The target is gamma-glutamylcyclotransferase from Hyphomonadaceae.

Target sequence: MAREPPDQERLQHRRAPRYDPPFGGREMIAPPVSAGDHFVFYGLLKQGMPGGPKGVDLERHGEFLGPCRFKGAMFDMGSYPGVLRKEGICHGMLYRLDHPRIARKLDAFEGVRTDAPVKALYRREKVSILDDFGRPCTKAWAYVYNRPVAGRPMVRSGFWSAGRKSAARTA

Starting binder sequence: DDEDRAAYAIEYLKFFARLLRSRFRKAMRRGNPRDALERLEKIRFRAFAYFRRQGLPEQEKLFRSFERTFERYRRELLALL

Folding the sequences together gives this model.
Amino acid sequence: MAREPPDQERLQHRRAPRYDPPFGGREMIAPPVSAGDHFVFYGLLKQGMPGGPKGVDLERHGEFLGPCRFKGAMFDMGSYPGVLRKEGICHGMLYRLDHPRIARKLDAFEGVRTDAPVKALYRREKVSILDDFGRPCTKAWAYVYNRPVAGRPMVRSGFWSAGRKSAARTA
Amino acid sequence: DDEDRAAYAIEYLKFFARLLRSRFRKAMRRGNPRDALERLEKIRFRAFAYFRRQGLPEQEKLFRSFERTFERYRRELLALL
């Protein structure tokens, strides 16, 4: 079977059916990002992953700081992962963003919707980054998955790799 | 799961190698070798600490390769001082 890397930008712009939340109409404005804020990337925005946003050079706009862990449960959504804020350990790459306007391009790539937040593919939220003892040590923005994961396989390792895109694991 | 732990340990070492390369390339472009040397040493220390914590023999070969790359970059940066 040929495994072709999908164009994440195209997948983010596809008009897939939207999730209707139980309490529509709530204001879910993406919080502002300041220069020097940290992000944790666990999917296509990680350094070296194929399918990231074209025209966004993260190395020019900040600095990757290294691997890290954070609490969450990761699911295989096909061409990209989705993390829910549930029990589990996920692995990502910590990044410091020096040019905060770039966050708007990252939000757009991740399908964050300020005009319709409850229909967004991801939400940008602060999460705690864990130290070697599992204790919170700093905060970072994460793109938390905003749609249902029913029927999707869990990524039990909590680590999304380039060779994993279509590999499924049973829970 | 030992297989999953071994797999992402390899990815962590690959990430450290990319971080090292990114820092080296930025330093060569911007001409700040002293600051770059300090940052490369910190990356090496983090990678060494991670490798030692894992204790997995299959990662030893990858770590030795990382060390050779670090030493090459270090020599090139020192030559600019």

The structures described here are computer models, and every statement about binding is a prediction derived from the modelled interface, not a laboratory measurement.

### Mutant 1: D35A

The mutation D35A, in the binder's helix 2, is predicted to render the binder less potent at binding the target. D35 makes no steady contact with the target in the template, so no interaction at the interface is visibly lost. The variant simply fails to settle into a reliable modelled complex, and the contacts do not say why. The starting design remains the template.

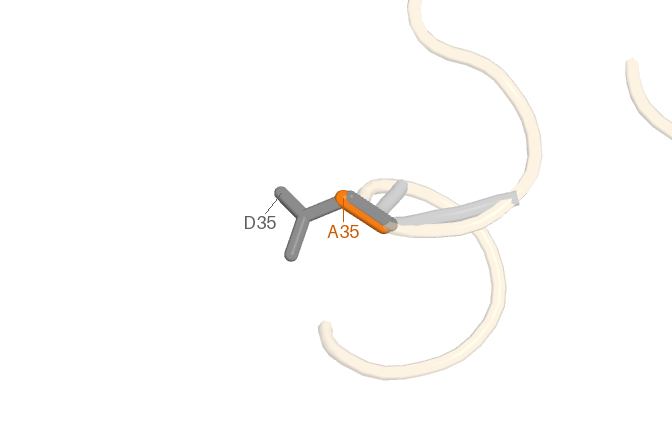
D35A in close-up, with the old side chain in gray and the new one in orange; target residues are colored blue in these views, but none lies close enough to be drawn here. Throughout, dashed lines are the polar contacts of just the one model drawn; the text follows the consensus of the predictions, so the two can differ.

### Mutant 2: E11T and R18E

The double mutant E11T, R18E is set against the template, and its predicted binding to the target is found to be far inferior. Both positions lie on helix 1. In the template, E11 rests against the target's F159 and R18 against the target's Q47; in the mutant, neither contact can be modelled with confidence. Threonine is shorter than glutamate and may reach F159 less well, but the two mutations arrive together and the loss cannot be assigned to either. The template is unchanged.

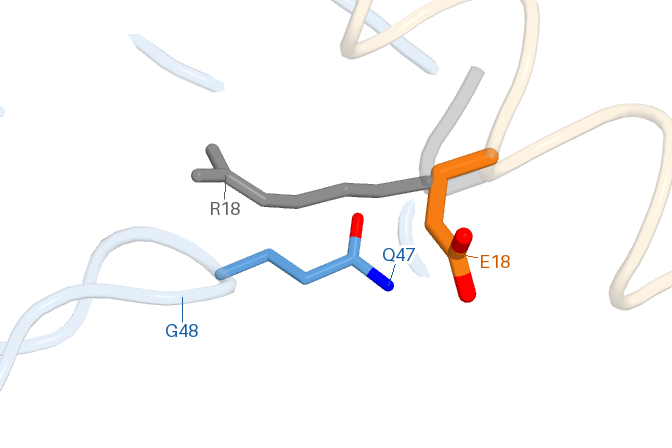
R18E in close-up, beside the target's Q47 and G48.

### Mutant 3: E11D, F15Y and R23P

The mutations E11D, F15Y and R23P, all on helix 1, are together expected to weaken the complex with the target. In the template, E11 touches the target's F159, F15 lies against P67 and M93, and R23 forms a salt bridge with E63. None of these contacts is recovered in a dependable model. Proline fits poorly inside a helix and carries no charge to offer E63, so R23P is a plausible contributor, though the triple mutant does not isolate it. The starting design stays in place.

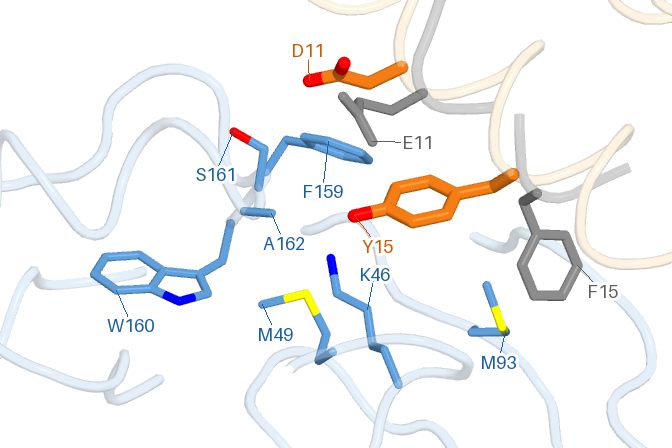
F15Y and E11D in close-up, near target residues including M93, F159 and W160.

### Mutant 4: K26F

Scoring K26F suggests poorer binding to the target. K26 sits toward the end of helix 1, where it only grazes the target's E59 and G62. Phenylalanine gives no trustworthy placement there. The likely reason is charge: the mutation removes a positive group from the neighborhood of the acidic E59 and puts an uncharged aromatic ring in its place. The template is again retained.

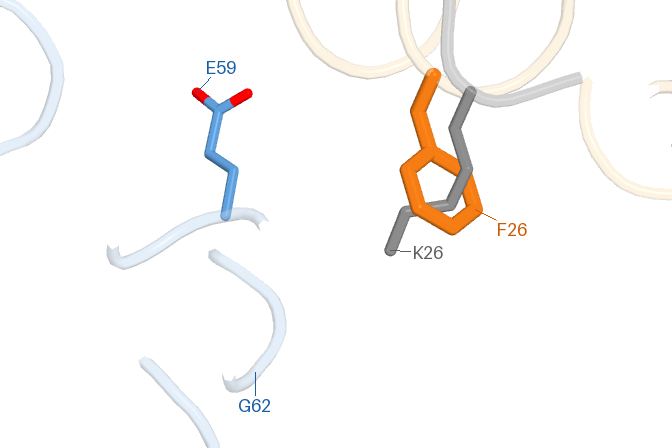
K26F in close-up, facing the target's E59 and G62.

### Mutant 5: Y8E, F15L and F16Y

The triple mutant Y8E, F15L, F16Y, on helix 1, is predicted to render the binder more potent at binding the target. Y8 touches the target's H91 and F159; E8 keeps only H91. L15 holds the contacts F15 had with P67 and M93 and adds F159, while Y16 stays against P67 as F16 did. Elsewhere, the binder's R53 now meets the target's D132. The aliphatic L15 appears to suit this largely nonpolar patch, but the gain belongs to the set, not to any one mutation. All three are carried into the new template.

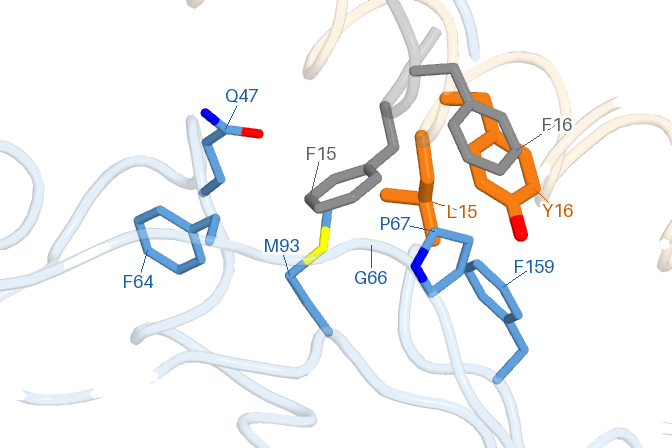
F15L and F16Y in close-up, among target residues including P67, M93 and F159.

### Mutant 6: K26R

The K26R variant is set against the new template, and its predicted binding to the target is found to be indistinguishable. In this template, K26 hydrogen-bonds to the backbone of the target's E59; R26 hydrogen-bonds to the backbone of G62 instead. One polar contact replaces another and the positive charge is preserved, which may be why little changes. The mutation is not carried forward.

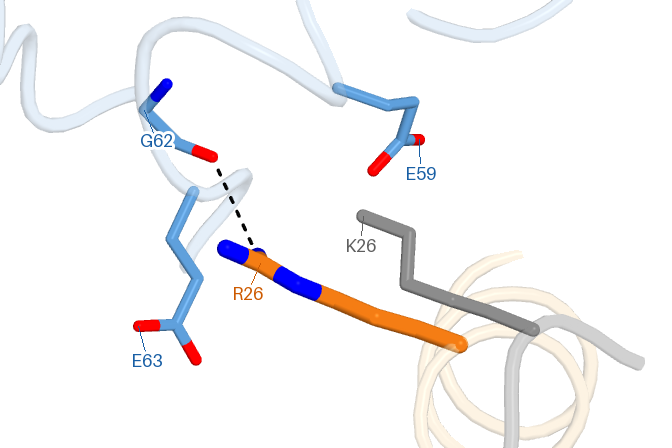
K26R in close-up, near the target's E59, G62 and E63.

### Mutant 7: L15Q and S22I

The mutations L15Q and S22I, both on helix 1, are together expected to strengthen the complex with the target greatly. Q15 keeps the contacts with the target's P67 and M93 but gives up F159. I22 loses the hydrogen bonds that S22 makes to Q47 and E59, and lies against Q47 instead.

The rest of the interface rearranges. The binder's E8 gains a salt bridge with the target's R69, Y12 reaches C68 and Y16 reaches G66. In exchange, R23 and R39 lose their salt bridges with E63, and R46 loses its hydrogen bond to the backbone of L65. The new pairing of opposite charges between E8 and R69 may help to outweigh these losses. Neither mutation can be credited alone, and both enter the template.

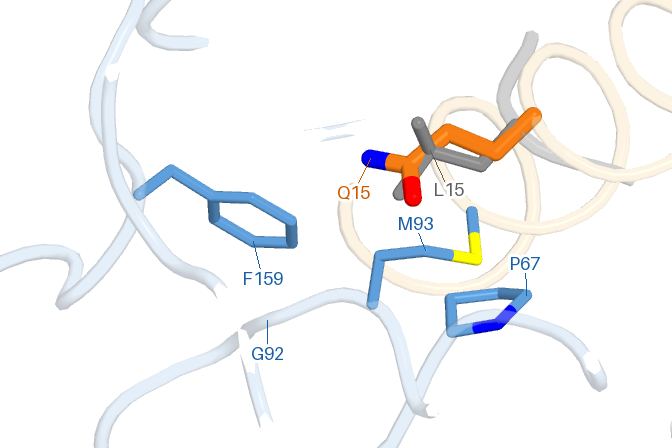
L15Q in close-up, beside the target's P67, G92, M93 and F159.

### Mutant 8: R18D and R53A

Scoring R18D together with R53A suggests unchanged binding to the target. On helix 1, D18 loses the contact R18 has with the target's Q47. On helix 2, A53 still touches D132, and F133 as well, but cannot keep the salt bridge that R53 forms with D132.

The binder's K26 and R46 also lose salt bridges, with D57 and E63 respectively, and L19 leaves Q47. R39 gains a salt bridge with E63, though it comes close to the like-charged R96 of the target. That new pairing may partly compensate for the lost ones. The template stands.

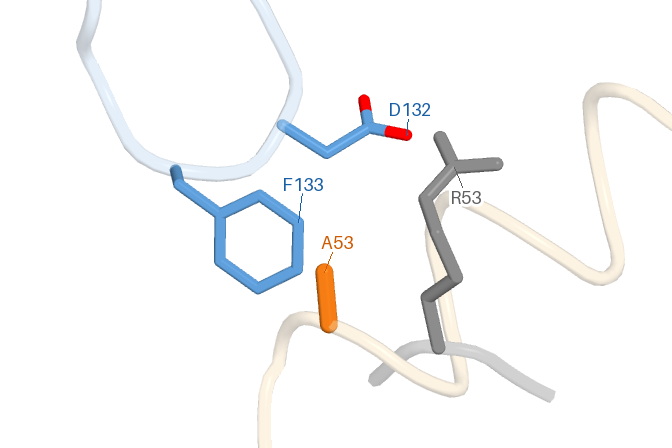
R53A in close-up, next to the target's D132 and F133.

### Mutant 9: R23K and R46F

The double mutant R23K, R46F is predicted to render the binder less potent at binding the target. On helix 1, K23 keeps the salt bridge that R23 forms with the target's E59. On helix 2, R46 pairs with E63 and lies against L65, whereas F46 makes no steady contact. R39 takes up a salt bridge with E63, but Y16 loses G66 and L19 loses M93. Phenylalanine has no charge with which to answer E63, so R46F looks the more likely source of the decline, although it is not tested alone. Neither mutation is kept.

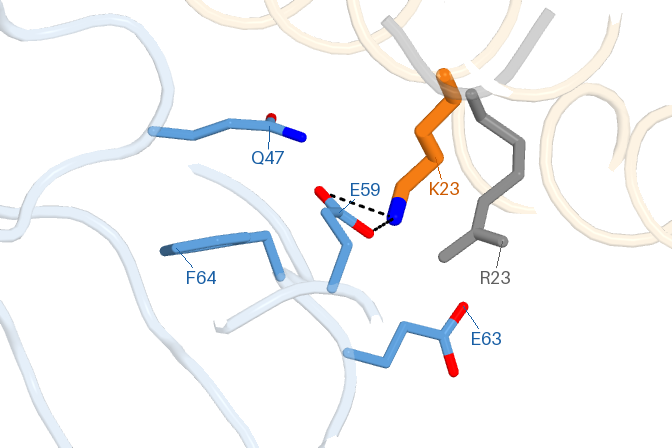
R23K in close-up, near the target's Q47, E59, E63 and F64.

### Mutant 10: K42E

The K42E variant is set against the template, and its predicted binding to the target is found to be far inferior. K42, on helix 2, makes only a marginal contact with the target's E63, and E42 makes none. The binder also shifts on the target: Y16 leaves G66, while R18 and L19 leave Q47. New contacts form, with I22 touching E59, R23 pairing with E63 and R25 pairing with E59, yet they do not rescue the prediction. A negative charge brought near E63 would be repelled, which may explain the shift. The template is unchanged.

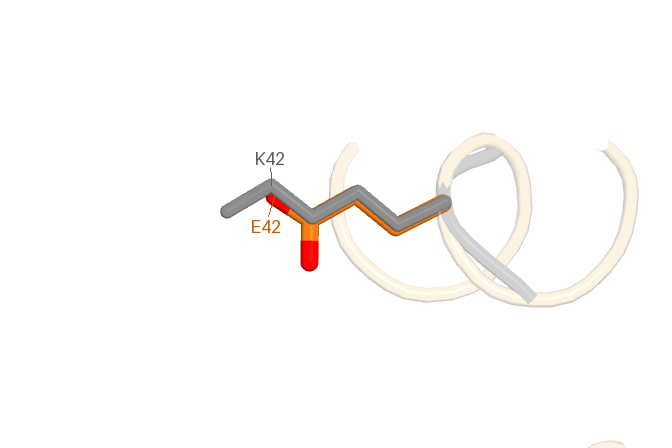
K42E in close-up, with no target residue near enough to be drawn.

### Mutant 11: K26R

The mutation K26R, now made in a template that carries Q15 and I22, is expected to strengthen the complex with the target. K26 forms a salt bridge with the target's D57. R26 keeps it and also lies against E59. Q15 loses M93 and R18 loses Q47, while the binder's R30 is no longer crowded by the like-charged R60 of the target. The larger arginine seems able to serve both acidic residues at once. The same exchange made no difference in the earlier template, so its value appears to depend on the surrounding interface. R26 joins the template.

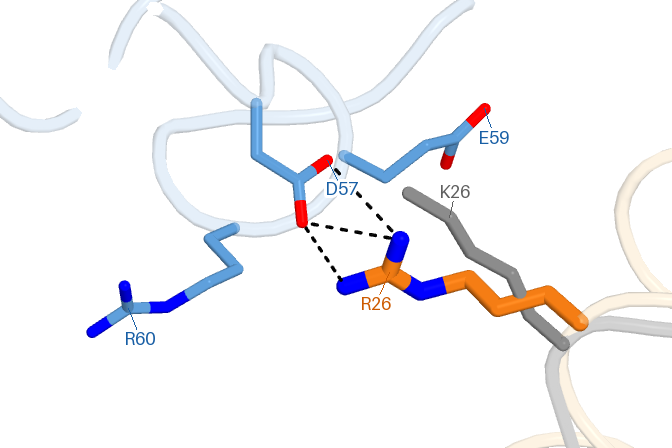
K26R in close-up, beside the target's D57, E59 and R60.

### Mutant 12: Y12T

Scoring Y12T suggests far poorer binding to the target. Y12 sits on helix 1, where it touches the target's P67, C68 and H91, hydrogen-bonds to the backbone of C68 and R69, and forms a further hydrogen bond with H91. With T12, no dependable complex is modelled. Threonine has a hydroxyl group but no aromatic ring and far less reach, so it probably cannot replace this set of contacts. As a single mutation, this ties the predicted loss directly to Y12. The template keeps its tyrosine.

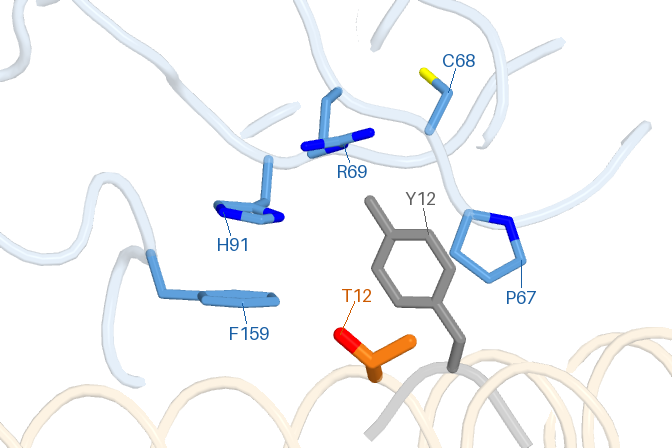
Y12T in close-up, among the target's P67, C68, R69, H91 and F159.

### Mutant 13: Y12T, Q15L and L56S

The triple mutant Y12T, Q15L, L56S is predicted to render the binder far less potent at binding the target. T12 retains only P67 of the contacts made by Y12. L15 touches K46 and F159 as well as P67, and position 56, in a loop, makes no steady contact before or after.

The binder moves on the target. E8 exchanges its salt bridge with R69 for a hydrogen bond to H91, R23 gains a salt bridge with E63, Y16 loses G66 and L19 loses Q47. The additional nonpolar contact from L15 does not appear to make up for the missing tyrosine. The template is retained.

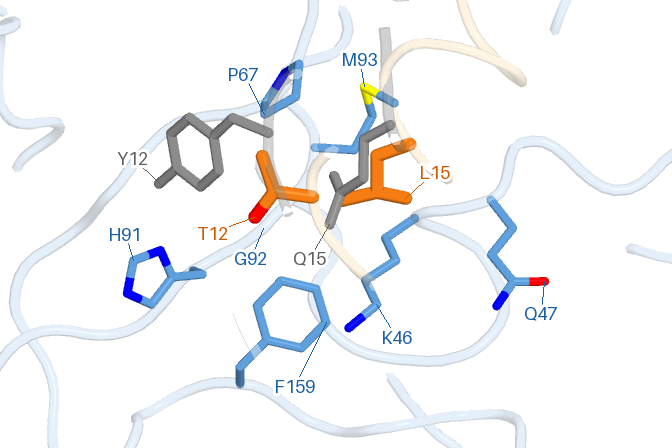
Y12T and Q15L in close-up, near target residues including P67, H91 and F159.

### Mutant 14: Y12T and L13V

The double mutant Y12T, L13V is set against the template, and its predicted binding to the target is found to be far inferior. L13, on helix 1, has no steady contact with the target, and Y12 has the many already described. The model finds no convincing arrangement for the pair. Loss of the tyrosine is the probable cause, since Y12T alone has a similarly severe effect; what L13V adds is unclear. The template does not change.

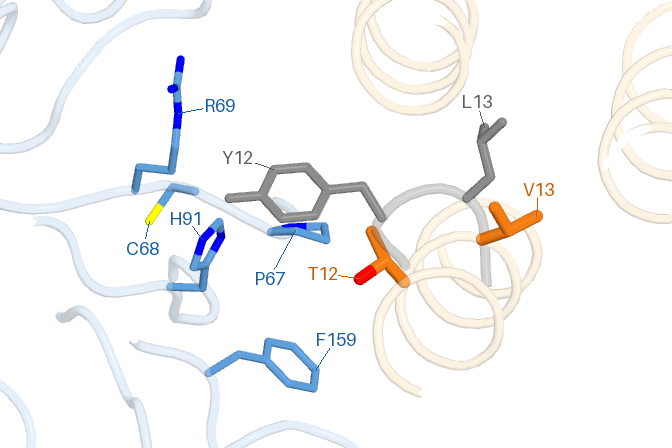
Y12T and L13V in close-up, near target residues including P67, C68 and H91.

### Mutant 15: E8R and R23K

The mutations E8R and R23K, both on helix 1, are together expected to weaken the complex with the target severely. E8 forms a salt bridge with the target's R69 and touches H91, while R23 forms one with E59. Neither interaction survives in a reliable model. R8 would set a positive charge against the positive R69, a likely source of repulsion. R23K preserves its charge, and K23 still pairs with E59 in the earlier R23K, R46F mutant, but the two effects are not separated here. Both mutations are dropped.

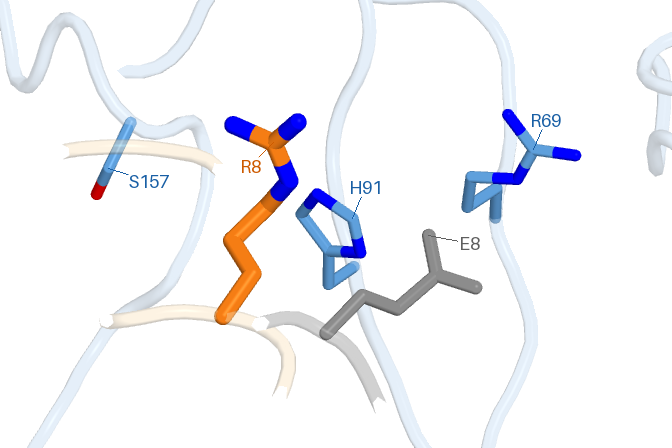
E8R in close-up, facing the target's R69, H91 and S157.

### Mutant 16: I22V, R30K and R46G

Scoring the triple mutant I22V, R30K, R46G suggests far poorer binding to the target. On helix 1, V22 has only slight contact with the target's Q47 and E59, where I22 sits firmly against Q47, and K30 loses the salt bridge R30 makes with D57. On helix 2, G46 loses both the salt bridge with E63 and the contact with L65.

The binder shifts as well: E8 loses R69, and Y12 loses C68 and its hydrogen bond to the backbone of R69. Q15 regains M93, R18 regains Q47 and R23 pairs with E63, without restoring the prediction. Glycine has no side chain to offer E63, which may contribute, but the three mutations remain entangled. The template is kept.

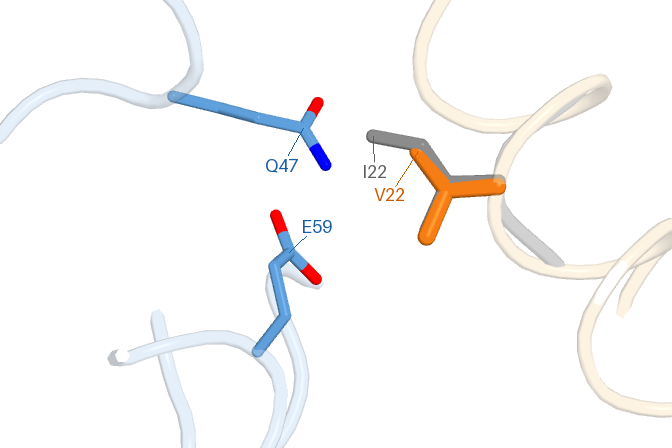
I22V in close-up, beside the target's Q47 and E59.

### Mutant 17: R18T and R21A

The double mutant R18T, R21A is predicted to render the binder neither more nor less potent at binding the target. Both residues are on helix 1. R18 has only a fleeting contact with the target's Q47, which T18 gives up, and R21 has no steady contact to lose. With so little at stake at either position, an unchanged prediction is unsurprising. The template stands.

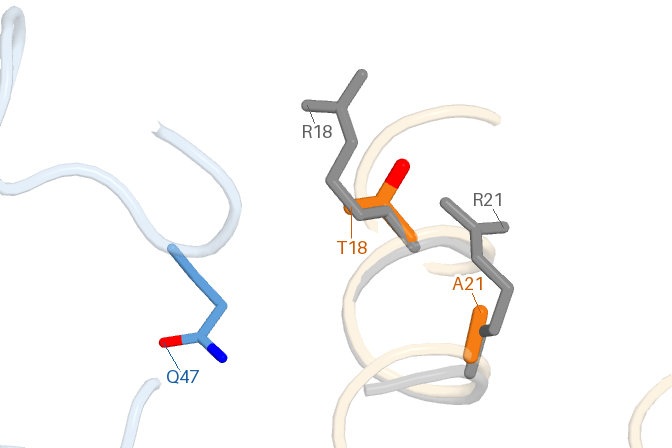
R18T and R21A in close-up, near the target's Q47.

### Mutant 18: E3A

The E3A variant is set against the template, and its predicted binding to the target is found to be indistinguishable. E3 lies near the start of helix 1 and makes no steady contact with the target, and neither does A3. Removing its charge therefore appears to cost the interface nothing. The mutation is not adopted.

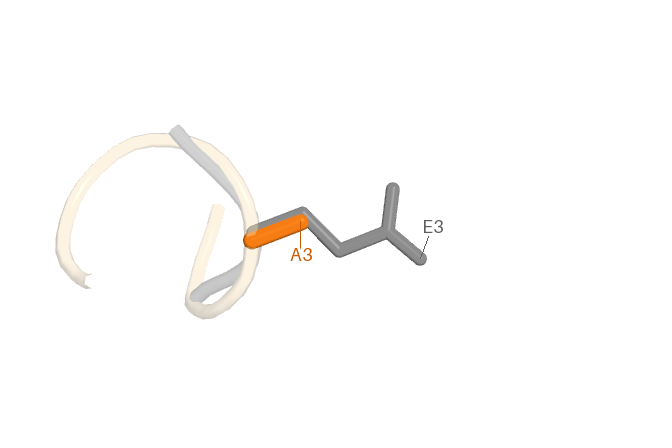
E3A in close-up, with no target residue near enough to be drawn.

### The final design

The best design is the template established by K26R in its second context. It differs from the starting binder by Y8E, F15Q, F16Y, S22I and K26R, and is predicted to bind far better than that binder.

Final binder sequence: DDEDRAAEAIEYLKQYARLLRIRFRRAMRRGNPRDALERLEKIRFRAFAYFRRQGLPEQEKLFRSFERTFERYRRELLALL

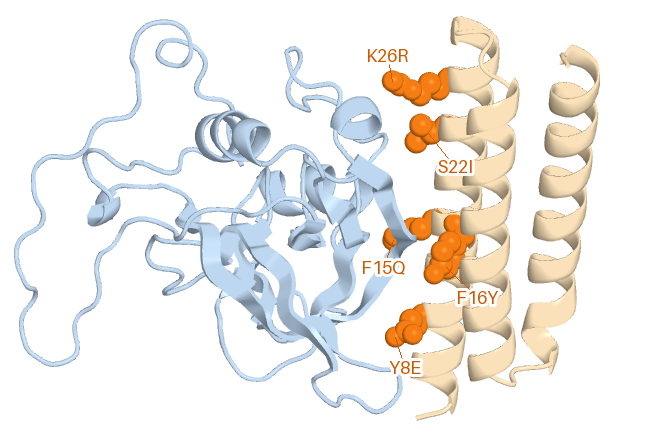
The whole final complex, with the target in pale blue, the binder in pale orange and the side chains that differ from the start shown as orange spheres.

### What this target favors in a binder

The predictions favor a helix 1 whose tyrosine at position 12 combines aromatic contact with hydrogen bonding around the target's P67, C68, R69 and H91. This is the clearest requirement, because Y12T is severely unfavorable even alone. Next to it, a negative side chain at position 8 suits R69, and arginine there is best avoided, although both changes at this position were tested only in company. Y16 and Q15 complete the contact with P67; glutamine and isoleucine at positions 15 and 22 arrive together with a large predicted gain that cannot be divided between them.

Toward the target's acidic residues, D57, E59 and E63, the binder benefits from positive charge. Position 26 favors arginine or lysine over phenylalanine, with arginine ahead only in the later template. Position 46 probably favors arginine, since the mutants that lose it fare worse, though always alongside other mutations. A negative charge at position 42 is to be avoided.

Not every contact matters equally. Position 18 tolerates aspartate or threonine in two of its three mutants, and the salt bridge from R53 to D132 seems dispensable in the one mutant that removes it. Lack of contact is no guarantee of freedom either: E3A is neutral, but D35A is unfavorable for reasons the modelled interface does not reveal.